The target is a CYTH domain-containing protein from Bacteria.

Target sequence: MSEIETKSIEITNLHEAHPQLRAQDFRSPLIRRLLKVSSYRDGACVLSDSFRPPGAEEPTQRTLTLSWAGLKRDFEQVIKTYQEPVITEFATLGLACILVAKRAGLEITEVTRRGDRADYWLGDRQFLLEVSGQQTGNLEALCEEKAIQLLENPFGKPGYVCVASYDCLGARLWFYQKSGTEA

Starting design, a 68-residue minibinder: SAEERRRRMAALEVEEERTEAQLAKVLAEGQKGGMTAKLWDQQRQHNLRLSPIATELFRLRREEEEAQ

A model of the two together, with the target as the first chain:
């Protein structure tokens, strides 16, 4: 199933959907990655996202139009402060904030601990979330790599993998769980 | 002018709808048979075409709001 979403989403106060996080810190890194791929015109970028919730056999393919009202004063400071891989990581966290709220209807609540094989908890530790981004590369391959990592978590919990590849203007938010009762 | 802005917005919306229809075909094909390298490239090309349209529409809508 595929759908084109007609309404844009302004990159605004990401904190409102995820009040437990400093999610607004991800805004400028996200815009930085969208500007590198689309153009240096302020305003908007169109991406395609694929969403697969619990129990779905097939994902839903959609578009996502993200918009922003200019560049914030700290934009250049962000570019000068962080290495490119860190900017990509934070950009993808910003995108995950949008997708987790809009597609899954969930809140990202806190980081996990080192060694937990996933980055964040969703809801009341209901699901795990793994977030990974890349400038170039195969989106499907990245997603599968991170799904394997997430499924090896020590809690036996299912979760979402959120990945983005900015060169192809693509993202995924796919749910994973171990099959059967051997979780 | 407001008339000129509205005319430009209407033209961009037509182009947006046309491009979105083409993108929808790519996504439907990918849903049915999987996303091949060719389909990823087509998706990327359409998204690159849509992004400046979306940018200009966003800017024009802001200008319209500020003029009120």

All structures and outcomes here are computed, not measured: whether a mutation strengthens, weakens or preserves binding was judged by prediction alone.

Variant 1: L27E + A28F

Both mutations fell in the binder's first helix. In the starting design, which served as the first template, Leu27 lay against the target's Gln61, and the backbone of Ala28 formed a hydrogen bond to the target's Ser2. Together the two changes were predicted to be harmless, and the variant came out level with the template, which was kept. Glu27 still rested on Gln61 and gained a hydrogen bond to the target's Thr63, while Phe28 found no lasting partner. The new polar contact may have offset the loss of a nonpolar side chain at 27, in a region where the target offers polar groups.

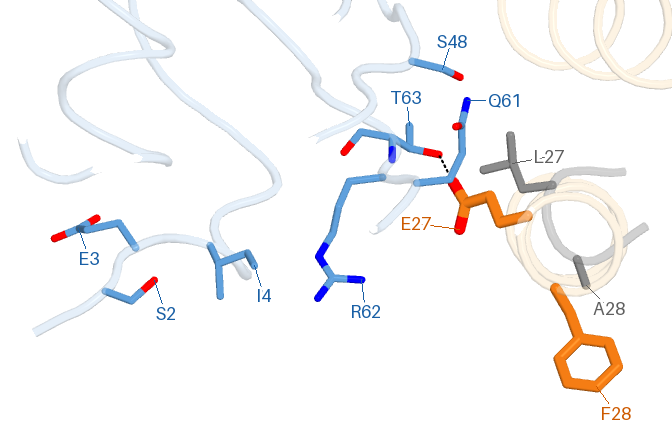
L27E + A28F in close-up, with the old side chains gray, the new ones orange and the target's Ser2, Glu3, Ile4, Ser48, Gln61, Arg62 and Thr63 blue. Each close-up shows one of several predicted models, with close polar atoms joined by dashes; the discussion ignores those that don't recur across predictions.

Variant 2: N47D + F58Y

Asn47 sits in the binder's second helix. In the template it touched the target's Val46, Leu47 and Leu169, and hydrogen-bonded to Ser48 and to the backbone of Leu169. Phe58, further along the same helix, lay against Gly43, Ser67, Trp68 and Ala69 of the target. With both residues changed, the variant was far inferior by the score, and the template stood. The model could not place the binder reliably, so no new contacts can be read. Asp47 brought a negative charge to a largely nonpolar patch, and Tyr58 brought a polar hydroxyl. Either could have contributed, and the pair does not separate them.

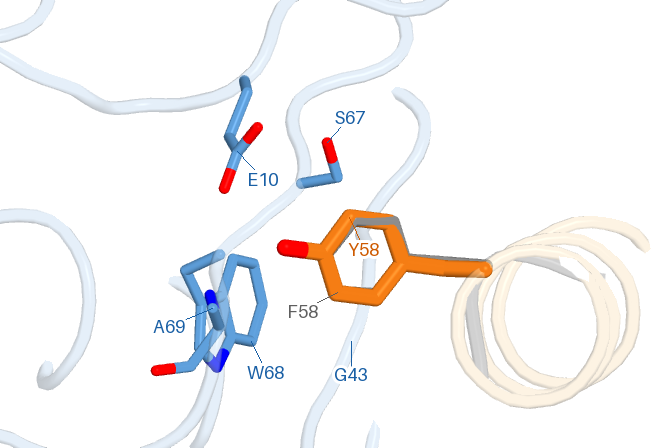
F58Y laid onto the earlier design's pose, near the target's Glu10, Gly43, Ser67, Trp68 and Ala69.

Variant 3: P52H + F58A

Pro52, in the second helix, had no steady contact with the target. Phe58 had the same neighbors as before: Gly43, Ser67, Trp68 and Ala69. Replacing both left the modelled interface about as good as the template's, so neither mutation was carried forward. His52 made no steady contact either, and the small Ala58 lost all of those made by Phe58. Elsewhere, the binder's Gln31 gained a hydrogen bond to the target's Glu58, and its Ser51 came to rest on Cys45. Those gains may have made up for the missing aromatic ring, which at least does not look indispensable here.

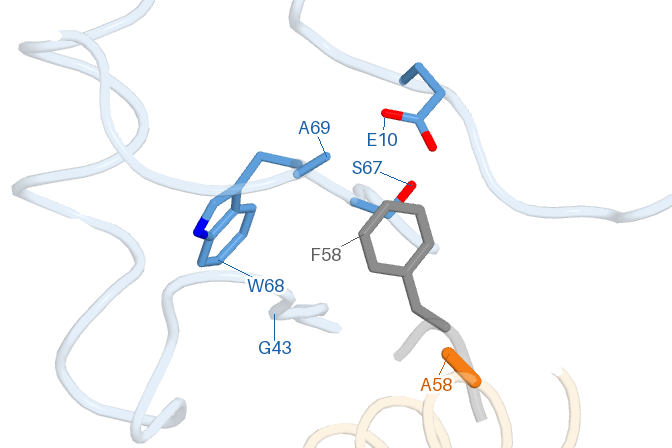
F58A in close-up, with the target's Glu10, Gly43, Ser67, Trp68 and Ala69.

Variant 4: M35L + S51D

Met35 lies in the loop between the binder's helices, where it only grazed the target's Glu140. Ser51, in the second helix, used its side chain to hydrogen-bond to the backbone of Val46. In silico, this variant underperformed the template by a wide margin and was set aside. Its pose was too uncertain to show what the new residues touched. Leucine for methionine exchanges one nonpolar side chain for another, whereas Asp51 adds a negative charge and bulk where a small, neutral serine had fitted. That makes S51D the likelier source of trouble, though the two were never tested apart.

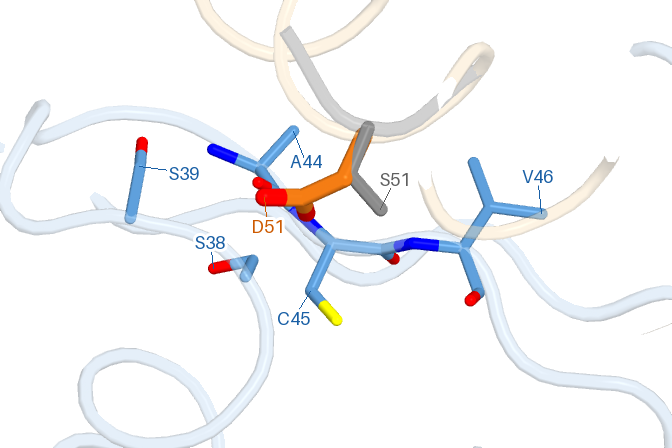
S51D laid onto the earlier design's pose, beside the target's Ser38, Ser39, Ala44, Cys45 and Val46.

Variant 5: W40R + T55V

Trp40, in the second helix, lay across the target's Leu139 and Glu140. Thr55, in the same helix, rested on Gly43 and hydrogen-bonded to the backbone of Ala44. The double mutation was predicted to be severely harmful, and the template remained in place. No trustworthy arrangement of the new side chains emerged. W40R exchanged a broad aromatic surface for a flexible, charged chain, which would be expected to cover Leu139 less well. T55V was a much milder change, removing a hydroxyl but keeping a similar size. The variant alone cannot say how much each contributed.

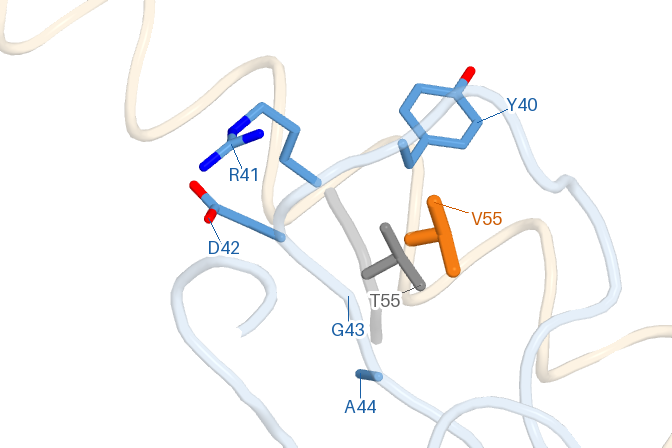
T55V in close-up, with the target's Tyr40, Arg41, Asp42, Gly43 and Ala44.

Variant 6: P52A + T55V

Here the same change at Thr55, which held Gly43 and the backbone of Ala44, was paired with a different partner. Pro52 still had no steady contact of its own. This time the modelled interface improved clearly, and both mutations were carried forward into a new template. Val55 gave up the hydrogen bond but lay against both Gly43 and Ala44. Ser51 gained contact with Cys45, while Phe58 moved onto Ala44 and away from Trp68. A nonpolar side chain plausibly suits this small, nonpolar stretch of strand. Ala52 touched nothing, yet its share in the gain cannot be ruled out.

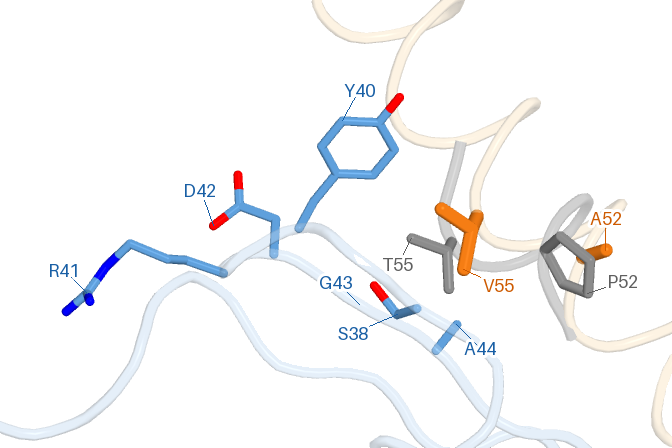
P52A + T55V in close-up, with the target's Ser38, Tyr40, Arg41, Asp42, Gly43 and Ala44.

Variant 7: N47V + R59E

In the new template Asn47 still touched Val46, Leu47 and Leu169 and hydrogen-bonded to Ser48. Arg59, near the far end of the second helix, rested on the target's Tyr40. Changing both made the variant far worse by prediction, so the template was unchanged. The model settled on no dependable pose. Val47 is nonpolar and could not have kept the hydrogen bond to Ser48, while Glu59 reversed a charge in the neighborhood of the target's Asp42. Both are reasonable suspects, and the result does not choose between them.

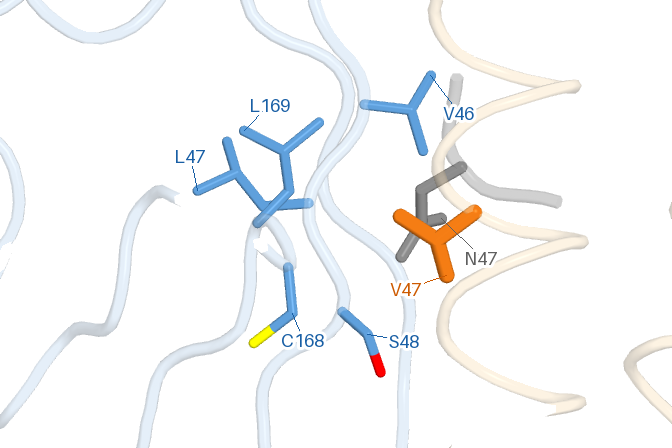
N47V in close-up, with the target's Val46, Leu47, Ser48, Cys168 and Leu169.

Variant 8: N47T + L48W

Asn47 kept the contacts just described, with Val46, Leu47, Ser48 and Leu169. Its neighbor Leu48 lay against the target's Val37 and Leu169. The paired mutation was far inferior to the template by the score and went no further. Once more the predicted placement was too unsure to interpret. Threonine can still form hydrogen bonds but is shorter than asparagine, and tryptophan is much bulkier than leucine. A poor fit in size at one or both positions is therefore a fair guess.

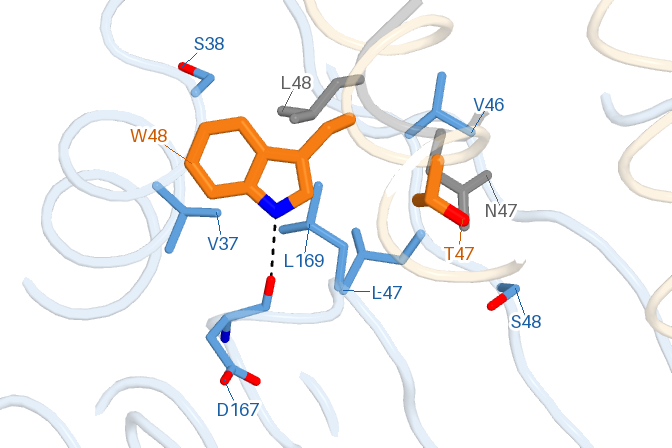
N47T + L48W in close-up, with the target's Val37, Ser38, Val46, Leu47, Ser48, Asp167 and Leu169.

Variant 9: N47W + L48M

The same two neighbors changed again, starting from the same contacts: Asn47 with Val46, Leu47, Ser48 and Leu169, and Leu48 with Val37 and Leu169. Predicted binding deteriorated sharply, and the template was retained. No contacts could be assigned with confidence. Met48 stays nonpolar and close to leucine in size, so the large aromatic ring at 47, in place of a compact polar side chain, looks the more disruptive change. That remains an inference, because neither mutation was tried alone.

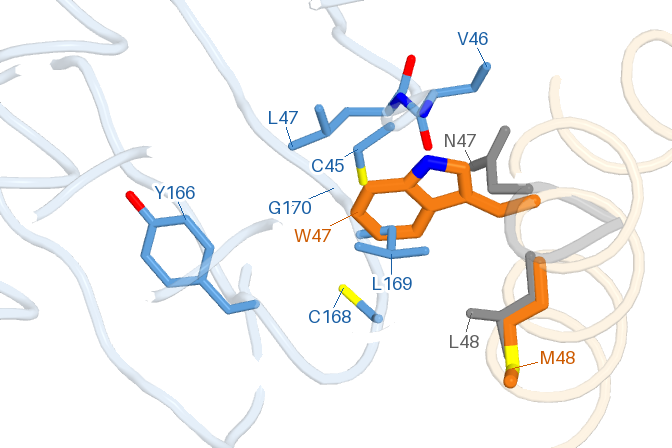
N47W + L48M laid onto the earlier design's pose, with the target's Cys45, Val46, Leu47, Tyr166, Cys168, Leu169 and Gly170.

Variant 10: N47H + F58Y

Asn47 was again the residue between Val46, Leu47 and Leu169, bonded to Ser48. Phe58 by now rested on Ala44 and Ser67. The variant fell far short of the template in silico, and neither mutation was kept. The binder's position could not be modelled reliably. Histidine is polar, as asparagine is, but larger and ring-shaped, so polarity alone does not seem to satisfy position 47. Tyr58 may also have contributed: both variants carrying it did badly, but each also had a change at 47.

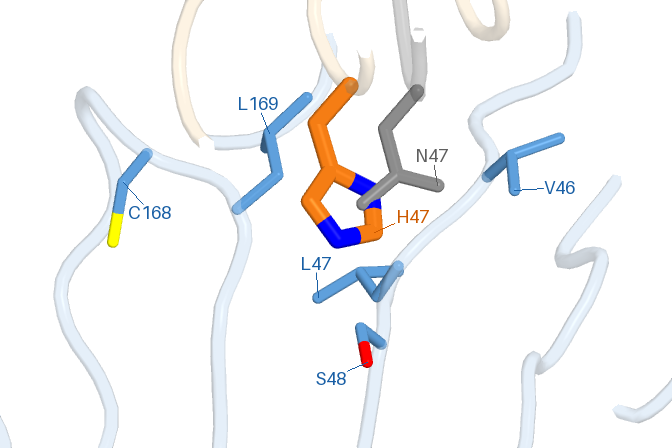
N47H in close-up, with the target's Val46, Leu47, Ser48, Cys168 and Leu169.

Variant 11: L23V + L50I

Leu23, in the first helix, made only slight contact with the target's Ser48 and Thr63. Leu50, in the second, lay against Val46. Though both replacements were nonpolar, the pair was predicted to be very harmful, and the template was left as it was. The model offered no settled pose. Valine is smaller than leucine, and isoleucine has the same size but a different shape, so a looser fit is possible. The known contacts do not really explain so large a drop.

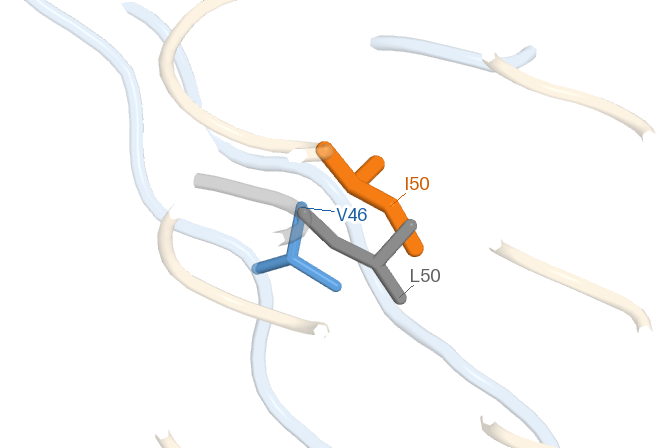
L50I in close-up, with the target's Val46.

Variant 12: L48F + A54K

Leu48 touched Val37 and Leu169, and Ala54, also in the second helix, came only marginally near Ala44 and Thr65. The variant was inferior by the score, a plain loss, and the template was kept. Here the pose could be read. Phe48 held Val37 and Leu169 and reached Lys36 as well, while Lys54 lay against Val46 and Thr65. Phe58 left Ala44 and Ser67 for Asp42. More contact did not mean a better prediction. One possible cost was the placing of a charged lysine against nonpolar Val46.

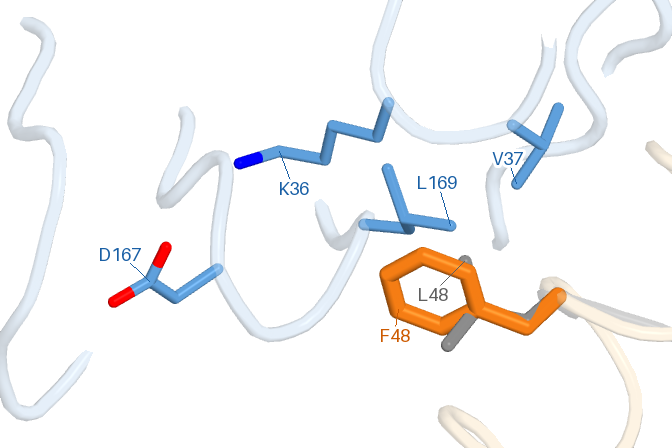
L48F in close-up, with the target's Lys36, Val37, Asp167 and Leu169.

Variant 13: R44Y + L50F

Arg44, in the second helix, lay against the target's Asp167 and Cys168 and hydrogen-bonded to the backbone of Asp167. Leu50 rested on Val46. With both changed, the modelled interface deteriorated plainly, and the template stayed. Tyr44 kept Asp167 and Cys168 and added Leu169, but the hydrogen bond was gone. Phe50 still met Val46, while Leu48 and Ser51 lost touch with Val37. Losing a positive charge beside the negative Asp167 may have cost something, though L50F could share the blame.

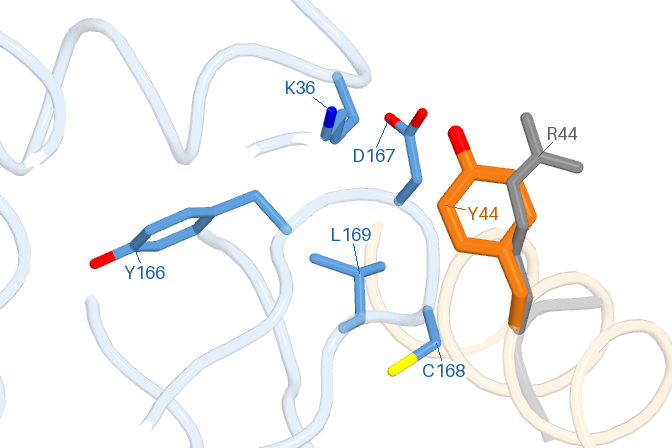
R44Y in close-up, with the target's Lys36, Tyr166, Asp167, Cys168 and Leu169.

Variant 14: E20Q + N47Y

Glu20, in the first helix, only brushed the target's Ile4. Asn47 had its usual place against Val46, Leu47 and Leu169, with the bond to Ser48. The two mutations together were predicted to be harmful, to a plain rather than a drastic degree, and were not adopted. Gln20 made an equally faint contact, now with Thr6. Tyr47 touched Val46, Leu47, Ser48 and Leu169 but without the hydrogen bond. Leu48 also lost Val37, and Phe58 lost Ala44. The bulkier ring at 47 may have disturbed its surroundings.

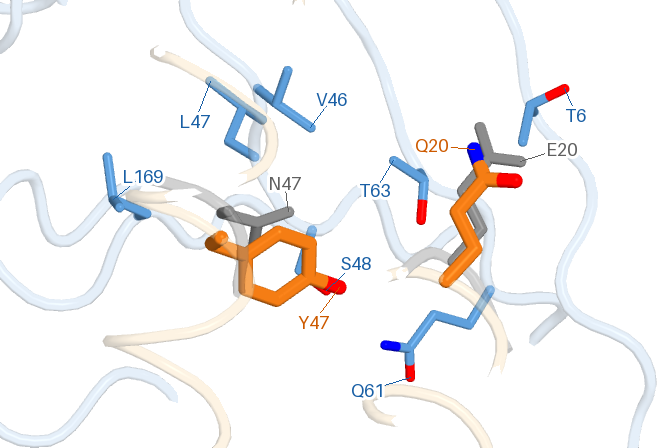
E20Q + N47Y in close-up, with the target's Thr6, Val46, Leu47, Ser48, Gln61, Thr63 and Leu169.

Variant 15: E20P + L48V

The starting contacts were Glu20's faint one with Ile4 and Leu48's with Val37 and Leu169. By prediction the variant was far worse than the template, which again went forward unchanged. Its pose was not dependable enough to reveal new contacts. Proline fits poorly within a helix, so E20P could have disturbed the first helix, while Val48 offers less nonpolar surface than leucine. The two effects cannot be told apart here.

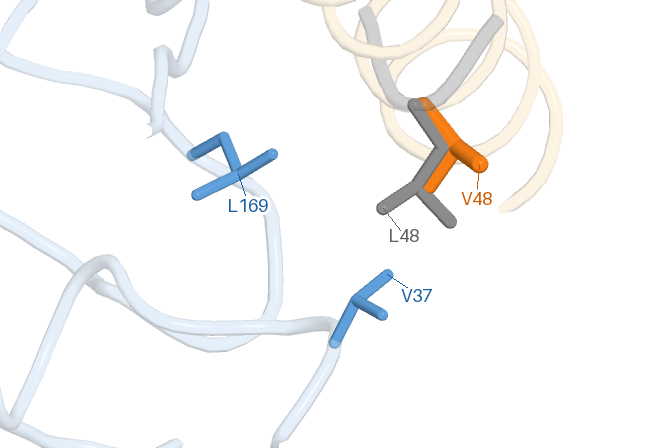
L48V in close-up, with the target's Val37 and Leu169.

Variant 16: E13A + F58L

Glu13, in the first helix, had no steady contact with the target, and Phe58 lay against Ala44 and Ser67. This variant outperformed the template in silico by a large margin, and both mutations were carried into a new template. Ala13 still touched nothing. Leu58 shifted to Asp42, while Ala52 and Val55 now met Val37, which Leu48 and Ser51 had released. The smaller, still nonpolar Leu58 may have let the helix settle differently. Contacts alone do not account for the size of the gain, nor do they show what E13A added.

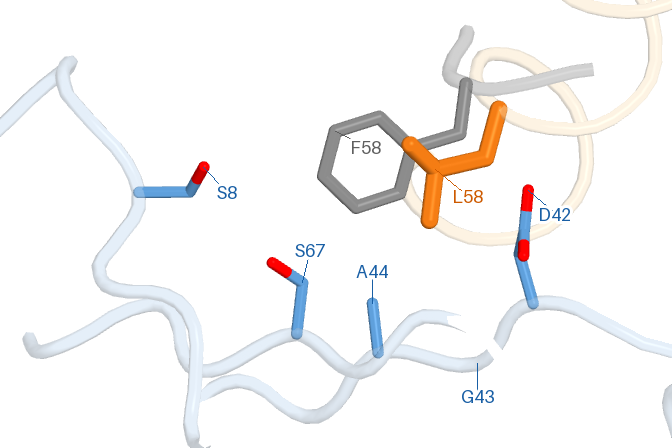
F58L in close-up, with the target's Ser8, Asp42, Gly43, Ala44 and Ser67.

Variant 17: L27I + L48A

In the newest template Leu27 made slight contact with Ser48 and Gln61, and Leu48 lay against Lys36 and Leu169. Mutating both was predicted to be strongly harmful, and the template was not replaced. Ile27 rested on Gln61, but Ala48 barely reached Leu169 and no longer met Lys36. Leu58 gained Gly43, while Ala52 and Val55 lost Val37. The small alanine probably left nonpolar surface uncovered, although L27I may also have played a part.

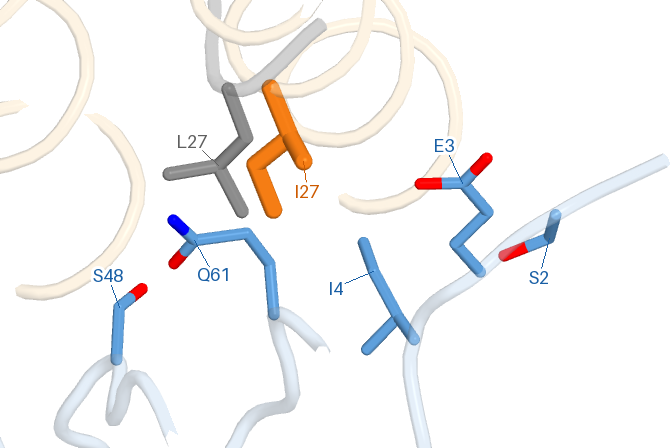
L27I in close-up, with the target's Ser2, Glu3, Ile4, Ser48 and Gln61.

Variant 18: Q43L + R62Y

Gln43, in the second helix, rested on Ser48 and hydrogen-bonded to the backbone of Cys168. Arg62, near that helix's end, formed a salt bridge with Asp42, despite lying close to the like-charged Arg41. The variant proved far inferior by the score, and its mutations were dropped. Leu43 kept Ser48 but lost the hydrogen bond, and Tyr62 had no steady contact, so the salt bridge was lost too. The loss of these polar interactions is a likely reason, but their separate weights are unknown.

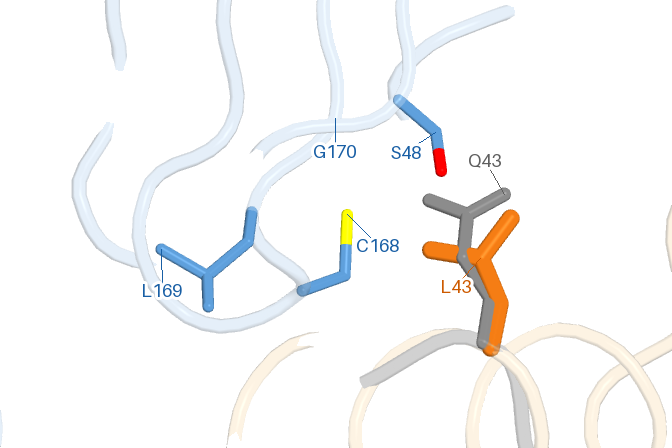
Q43L in close-up, with the target's Ser48, Cys168, Leu169 and Gly170.

What this target wants from a binder

The best design overall was the template set by variant 16, which carries E13A, P52A, T55V and F58L. It is predicted to be far superior to the starting design.

Final design: SAEERRRRMAALAVEEERTEAQLAKVLAEGQKGGMTAKLWDQQRQHNLRLSAIAVELLRLRREEEEAQ

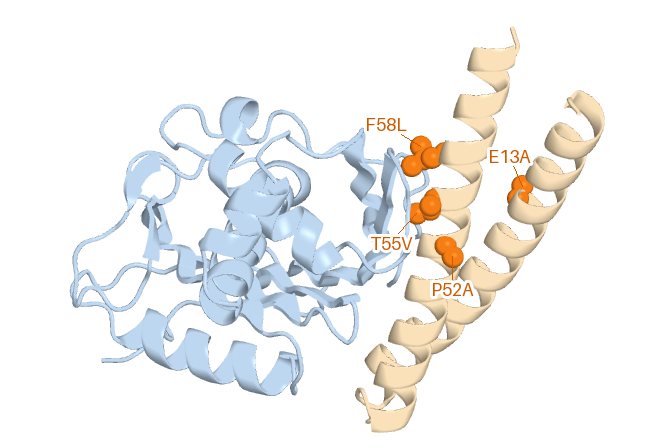
The whole final complex, with the target pale blue, the binder pale orange and the side chains that differ from the start shown as orange spheres.

The predictions favor a binder whose second helix carries most of the interface. At 47 they favor asparagine, between Val46, Leu47 and Leu169 and bonded to Ser48: charged, nonpolar, shorter and ring-bearing replacements all accompanied losses. At 48 they favor leucine, since larger and smaller nonpolar residues alike came with poorer results. Every one of those variants held a second mutation, so these are strong patterns rather than proofs.

Around Gly43 and Ala44, valine at 55 appears in the best design, although it also appeared in a failed pairing with W40R. At 58, leucine accompanied the largest gain, alanine was neutral and tyrosine appeared only in failures. Trp40 against Leu139 and Glu140, Leu50 on Val46, and a small, neutral Ser51 bonded to the backbone of Val46 also seem worth keeping.

The rim calls for matched polarity: Gln43 for the backbone of Cys168, Arg44 beside Asp167 and Arg62 paired with Asp42. The predictions advise against adding negative charge near Asp42, giving up these polar partners or forcing bulk into position 47. Whether any of these designs truly binds remains unknown.